Scientist: The target is phosphoribosyl-AMP cyclohydrolase from Methanococcoides burtonii: MIDLDTLKFDGNGLIGAIAQDNRTGEVLMFAFMNREALEKTIETGIAHYWSRSRQKLWKKGESSGHMQKVHELLIDCDMDAIILKISQEGGACHTGYRSCFYRNIEGDVVGEKVFDPADVY

The starting antibody Fv, numbered sequentially along each chain, is: VH: EVQLVESGGGLVQPGGSLRLSCAASGFKLRNFLMNWVRQAPGKGLEWVGQIRIKTSGYTTHYAESVKGRFTISRDDSKNSLYLQMNSLKTEDTAVYYCARLYRIAAIESLWGQGTTVTVSS VL: DIVMTQTPLSLSVTPGQPASISCKSSQSLLDRFGTINLNWVLQKPGQSPQRLIYELSNRDSGVPDRFSGSGSGTDFTLKISRVEAEDVGVYYCMQYYDGYTFGQGTKLEIK

In silico complex, binder last:
């Protein structure tokens, strides 16, 4: 395993992370991790992120049950981004979609809705 | 080069105490949940316990056979893991391994060479 | 605690012949994500343990394709299609669903 000190965290101590469906290859969401989130993710095998708006650790799906089991971590060539290869319970997006990337650039919904947010939140 | 090296094994009388050490090199111990596993002479592998990372409060868990007698600790600044063994019994005679075992499936496990503890009159 | 029971405890095989090792868990190892939390570990004579198979059926790097793992939530099998001399050692199933526990081990010998 690489030394985590070689990762290039930005000026706020953050690194970008892509959650990708381990089975299908679908990109499910983009979020940020600080060192603490990365350490907890490696320890538990469950994805943790850093919430910039709330300034705190975010264990994905702790409230909704829509957790992400991590199968693999990939580091980009510049050491400044991470892919988490994950199994996603339910949907990654709080809006009810499997992927947070459910709209195209023209604004059309192209993603799969997999739950009603009113039933979970 | 990534490795784990155990030390501190030896001969001890029943009821005695012994402290084992595990030195990690080539990686930072602070990032990983760590385990102790033992193997009695001519017997199979037995998990002894684990210690979680700092961001998880260094919490510990133990096999029922050692609970209350053994204490796992770590010193991340020294890149070292410890096993304090008290009230030793003859059935605690074993080779003791420290191990980095993962819940993230693609990450390789890492085992030390082992250190021998003999509990005998 | 999850109990892991291996059969047989000892196996003597003529080189080139197949071998099969069974492992049963006292409860399902299938997690909420659809993953079976079972590994196979080999300890060769005089060596530390090493992982062979992870998540039921995935071979570790460098493990020959003559090794395969399969099973259900409670019943698991490691197969060696053609046993070779370097395969001698003790094979353990290991669960990591809740804590870690090992089977008793199966000693593989060449006949």
């Amino acid at each position: 395993m690489i030394d985590l000190d070689t990762l290039k965290f930005d000026g706020n101590g953050l690194i970008g992370a892509i959650a990708q469906d381990n089975r299908t290859g679908e990109v499910l969401m983009f979020a940020f991790m600080n060192r603490e989130a990365l350490e907890k993710t490696i320890e538990t095998g469950i994805a943790h992120y850093w919430s910039r708006s709330r300034q705190k650790l975010w264990k994905k799906g702790e409230s909704s049950g829509h957790m992400q089991k991590v199968h693999e971590l990939l580091i980009d060539c510049d050491m400044d981004a991470i892919i988490l290869k994950i199994s996603q319970e339910g949907g990654a997006c709080h809006t009810g979609y499997r992927s947070c990337f459910y709209r195209n650039i023209e604004g059309d919904v192209v993603g799969e809705k997999v739950f009603d947010p009113a039933d979970v939140y | 080069e990534v490795q784990l090296v155990e030390s501190g094994g030896g001969l001890v009388q029943p009821g005695g105490s012994l402290r084992l050490s595990c030195a990690a090199s080539g990686f930072k111990l602070r990032n990983f949940l760590m385990n102790w596993v033992r193997q009695a002479p001519g017997k199979g592998l037995e998990w002894v316990g684990q210690i979680r990372i700092k961001t998880s409060g260094y919490t510990t868990h133990y096999a029922e056979s050692v609970k209350g007698r053994f204490t796992i600790s770590r010193d991340d600044s020294k890149n070292s893991l410890y096993l304090q063994m008290n009230s030793l019994k003859t059935e605690d005679t074993a080779v003791y391994y420290c191990a980095r075992l993962y819940r993230i499936a693609a990450i390789e496990s890492l085992w030390g060479q082992g250190t021998t503890v003999t509990v005998s009159s | 605690d999850i109990v892991m029971t291996q059969t047989p405890l000892s196996l003597s095989v003529t080189p080139g012949q197949p071998a099969s090792i069974s492992c049963k868990s006292s409860q399902s190892l299938l997690d909420r994500f659809g993953t079976i939390n079972l590994n196979w570990v080999l300890q060769k004579p005089g060596q530390s343990p090493q992982r062979l198979i992870y998540e039921l059926s995935n071979r570790d790097s460098g493990v020959p394709d003559r090794f395969s793992g399969s099973g259900s939530g409670t019943d698991f099998t490691l197969k060696i299609s053609r046993v070779e001399a370097e395969d001698v050692g003790v094979y353990y199933c290991m669960q990591y669903y809740d804590g870690y526990t090992f089977g008793q081990g199966t000693k593989l010998e060449i006949k």

Colleague: All the structures and binding outcomes here come from computation, and none from measurement.

Scientist: What does heavy-chain L33K do?

Colleague: It is predicted to be probably harmful, so the starting design remains the parent. Lysine, like leucine, rests against target E43 and forms no salt bridge, so its charge may go uncompensated.

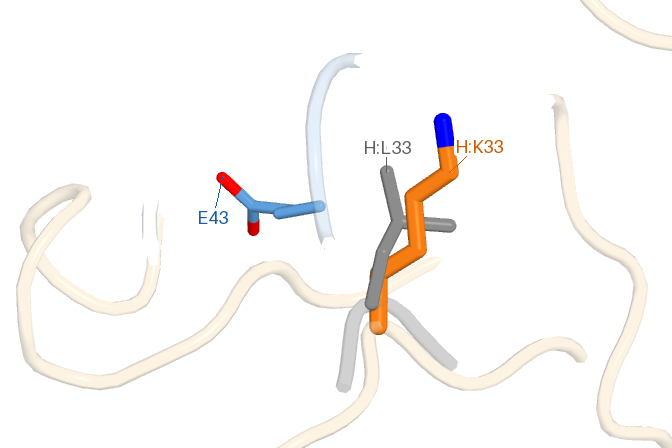
Heavy-chain L33K beside target E43, with the old side chain gray, the new one orange and the target blue. Throughout, dashed lines are the polar contacts of just the one model drawn; the text counts only contacts that most of the models share.

Scientist: And heavy-chain R30K with N31D?

Colleague: Predicted affinity hardly moves, and the parent stays. Position 30 loses its salt bridge to target D5. The new aspartate gains one to target R35 but sits near the target's negative E39, so the effects may cancel.

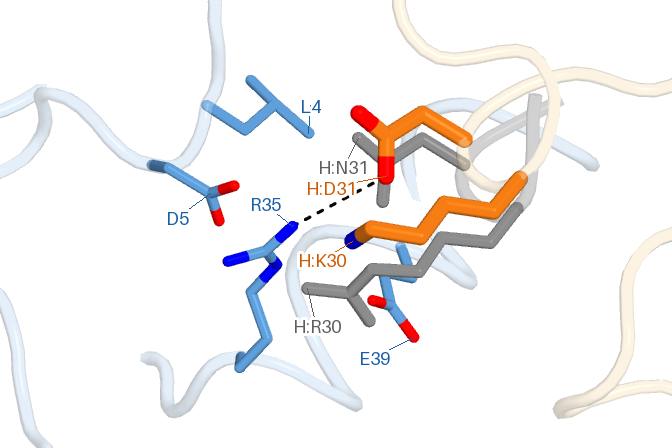
Heavy-chain R30K and N31D with target L4, D5, R35 and E39.

Scientist: What about heavy-chain N31Y, L33K and T55A together?

Colleague: The set is predicted to be harmless, but no better, and is not kept. Tyrosine adds hydrogen bonds to target D5 and R35, while lysine stays against target E43. Alanine loses contact with target E36 but gains a backbone hydrogen bond to K40.

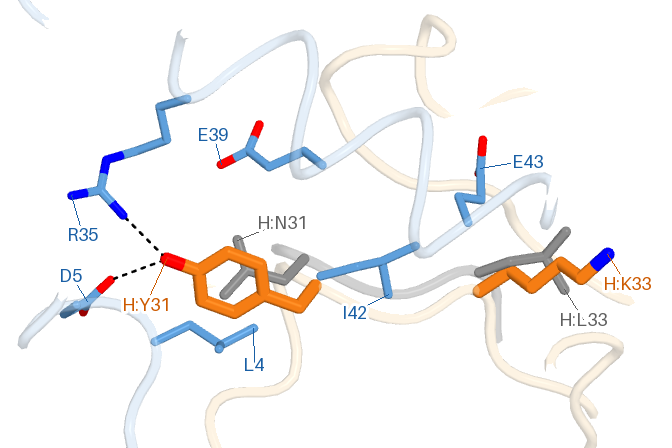
Heavy-chain N31Y and L33K with target L4, D5, R35, E39, I42 and E43.

Scientist: How do heavy-chain R30K, T55L and A105G fare?

Colleague: The modelled interaction is about as strong as before, so the parent stands. Leucine adds target E39 to its contacts with E36 and K40, but lysine gives up the bridge to target D5. Glycine, like alanine, only grazes target H71.

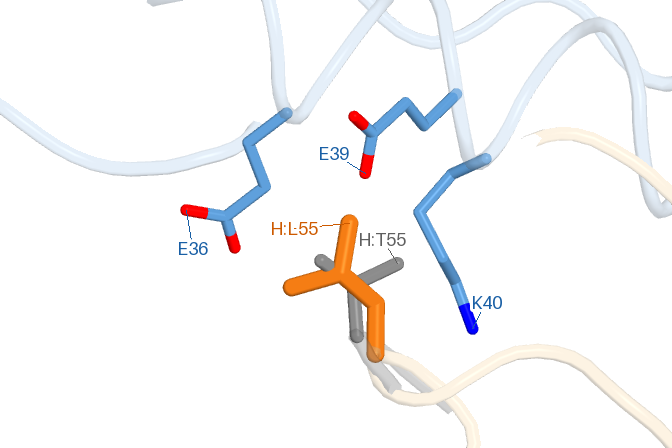
Heavy-chain T55L with target E36, E39 and K40.

Scientist: What happens with light-chain Y96N?

Colleague: Predicted affinity increases, and this mutant becomes the parent. Neither residue touches the target consistently, so direct contacts do not explain the gain.

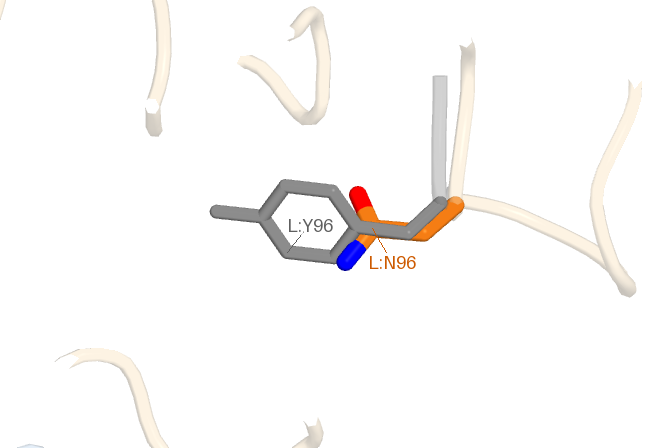
Light-chain Y96N, with no target residue close enough to draw.

Scientist: And heavy-chain N31Y with L33K on that parent?

Colleague: The modelled interface improves, and both mutations carry forward. Asparagine touches only target L4, whereas tyrosine also reaches E39 and I42 and hydrogen-bonds to D5 and R35. Lysine still lies against target E43. Tyrosine's reach is a plausible cause, but no mutant isolates it. The earlier neutral mutant with this pair includes heavy-chain T55A and lacks light-chain Y96N, so context seems to matter.

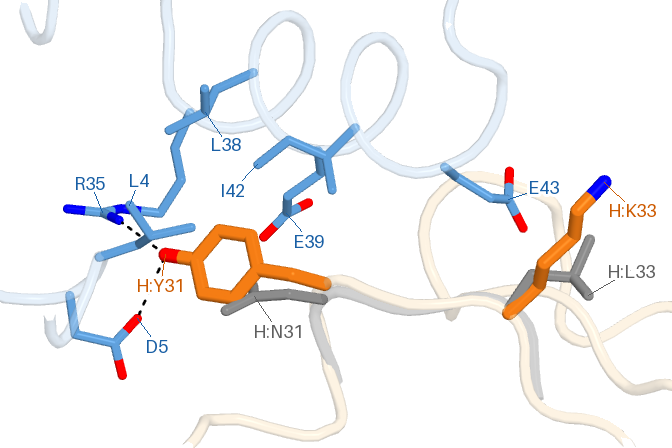
Heavy-chain N31Y and L33K with target L4, D5, R35, L38, E39, I42 and E43.

Scientist: What do heavy-chain S56Y, I104Y and A106Q do?

Colleague: The modelled interaction gets weaker, so they are dropped. Position 56 trades hydrogen bonds to target K40 and E43 for packing. Tyrosine at 104 loses isoleucine's contacts with target V70, H71 and L73. Glutamine bonds to the backbone of target L73, but the backbone pairing with H71 disappears. Any of these could be responsible.

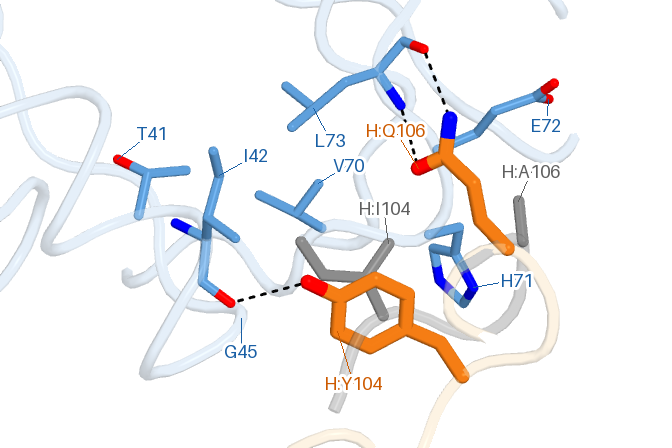
Heavy-chain I104Y and A106Q with target T41, I42, G45 and V70 through L73.

Scientist: How about heavy-chain Y102M?

Colleague: It is predicted to be harmless, leaving the parent in place. Tyrosine has no lasting target contact and methionine merely brushes target I42, so little seems to be at stake.

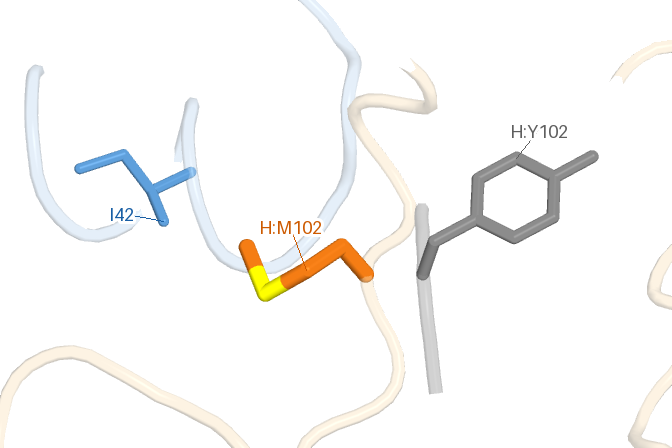
Heavy-chain Y102M beside target I42.

Scientist: And heavy-chain T55A with R103P?

Colleague: Predicted affinity decreases, and neither is kept. Alanine loses contact with target E36 and E39. Proline settles against target I42, which arginine only skims, while heavy-chain I104 loses that contact. Proline may be constraining the loop unfavorably in this setting.

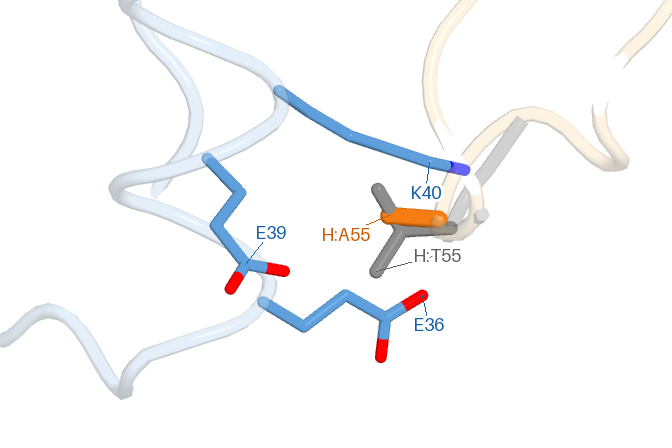
Heavy-chain T55A with target E36, E39 and K40.

Scientist: What does heavy-chain T55A do alone?

Colleague: Predicted affinity is essentially unchanged, and the parent stays. A backbone hydrogen bond to target K40 may offset the lost packing on E36 and E39. That points to the proline, or the combination, as the previous mutant's problem.

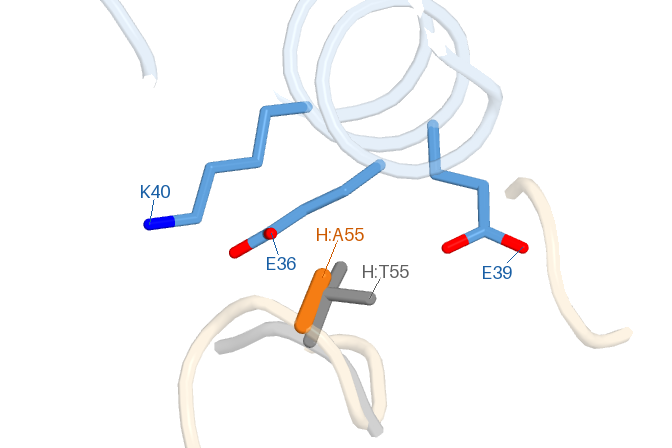
Heavy-chain T55A beside target E36, E39 and K40.

Scientist: What about heavy-chain I53N?

Colleague: The modelled interface deteriorates sharply, so isoleucine stays. It lies against E39 and E43 on a target helix, with a backbone hydrogen bond to E43. Asparagine bonds to the backbone of E39 instead and packs only against E43. This spot apparently favors a nonpolar side chain covering the glutamates' carbon stems.

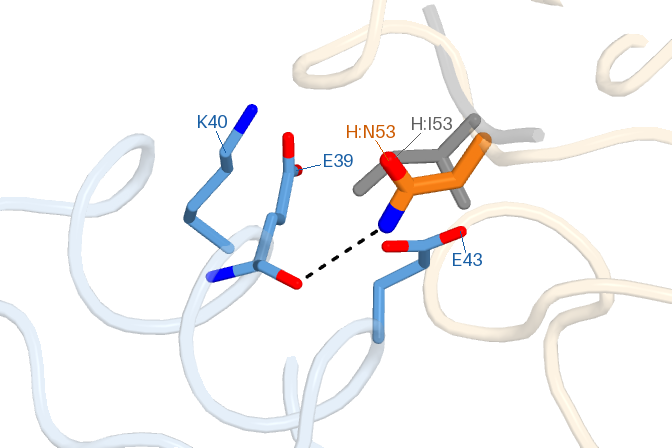
Heavy-chain I53N with target E39, K40 and E43.

Scientist: And heavy-chain I104V?

Colleague: It is predicted to be harmful and is set aside. Isoleucine nestles among target I42, G45, V70, H71 and L73, between helix and strand. Valine, one carbon smaller, scarcely reaches them, which suggests that this space needs filling closely.

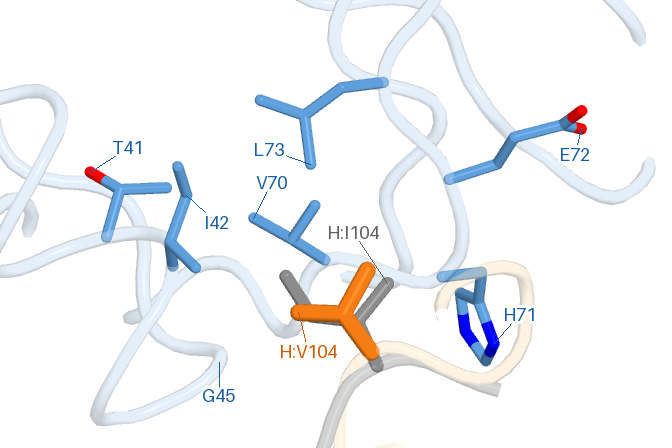
Heavy-chain I104V with target T41, I42, G45 and V70 through L73.

Scientist: What comes of heavy-chain F27L and T55H with light-chain F33K?

Colleague: The modelled interaction gets much weaker, and the parent is retained. In the parent, heavy-chain F27 touches target M1, heavy-chain T55 meets the helix, and light-chain F33 covers target I46, M67, Q68, K69 and S87. Putting a charge on that partly nonpolar patch could be costly, but the mutant cannot be placed reliably, so its contacts and the cause are unknown.

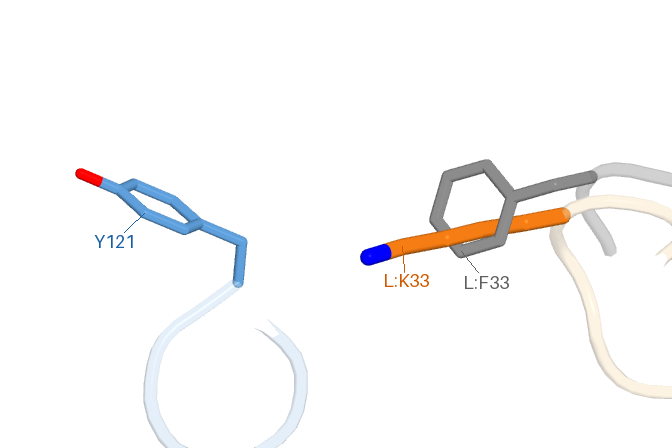
Light-chain F33K with target Y121, the old binder superimposed on the new pose.

Scientist: How about heavy-chain Y102M, R103P and A105G?

Colleague: Predicted affinity increases slightly, making this the parent. Proline now rests on target T44 and G45, while heavy-chain I104 keeps target I42 and adds E72. Methionine and glycine only brush target I42 and H71, respectively. Glycine's flexibility may help the loop accommodate proline, though no single mutation can take the credit.

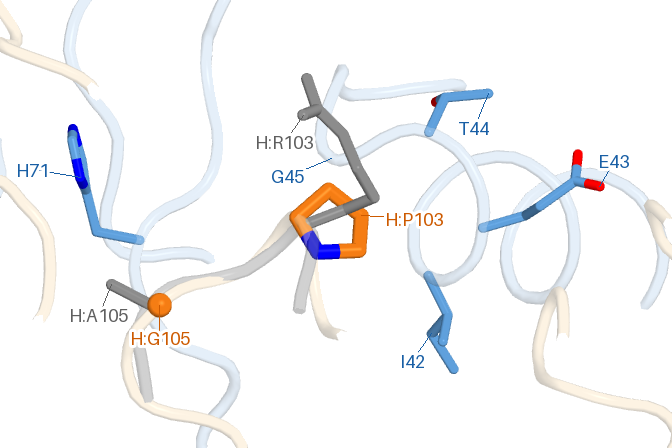
Heavy-chain R103P and A105G with target I42, E43, T44, G45 and H71.

Scientist: Which design ranks best overall?

Colleague: That one, predicted to be far better than the start. It carries heavy-chain N31Y, L33K, Y102M, R103P and A105G, plus light-chain Y96N: VH: EVQLVESGGGLVQPGGSLRLSCAASGFKLRYFKMNWVRQAPGKGLEWVGQIRIKTSGYTTHYAESVKGRFTISRDDSKNSLYLQMNSLKTEDTAVYYCARLMPIGAIESLWGQGTTVTVSS VL: DIVMTQTPLSLSVTPGQPASISCKSSQSLLDRFGTINLNWVLQKPGQSPQRLIYELSNRDSGVPDRFSGSGSGTDFTLKISRVEAEDVGVYYCMQNYDGYTFGQGTKLEIK

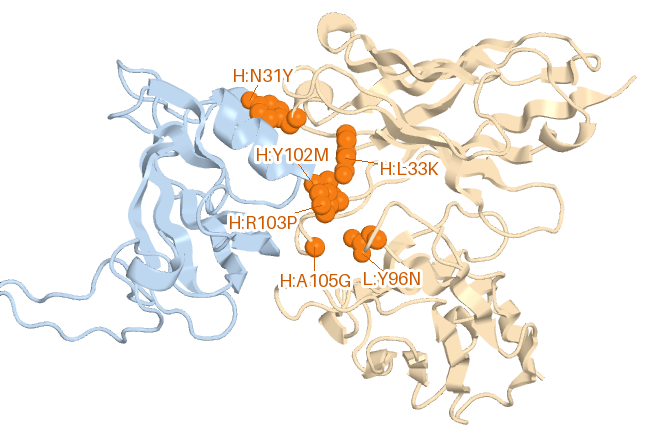
The whole final complex, target pale blue and binder pale orange, with side chains that differ from the start as orange spheres.

Scientist: So what does this target want from a binder?

Colleague: Most clearly, the predictions favor closely fitting nonpolar side chains: heavy-chain I53 against target E39 and E43, and heavy-chain I104 between target I42 and the V70 to L73 strand. They also favor, in combination, a hydrogen-bonding aromatic at heavy-chain 31 reaching target D5 and R35.

Around these, the best model retains heavy-chain R52 and S56 bonding to target E43, heavy-chain A106 pairing with the backbone of target H71, light-chain F33 over target I46 and M67, and salt bridges from light-chain D31 and R32 to target K69 and E89, although none is varied alone. Heavy-chain 30 and 55 appear more tolerant. The predictions argue against asparagine at heavy-chain 53, against shrinking heavy-chain 104 and, less certainly, against enlarging it or putting a charge at light-chain 33.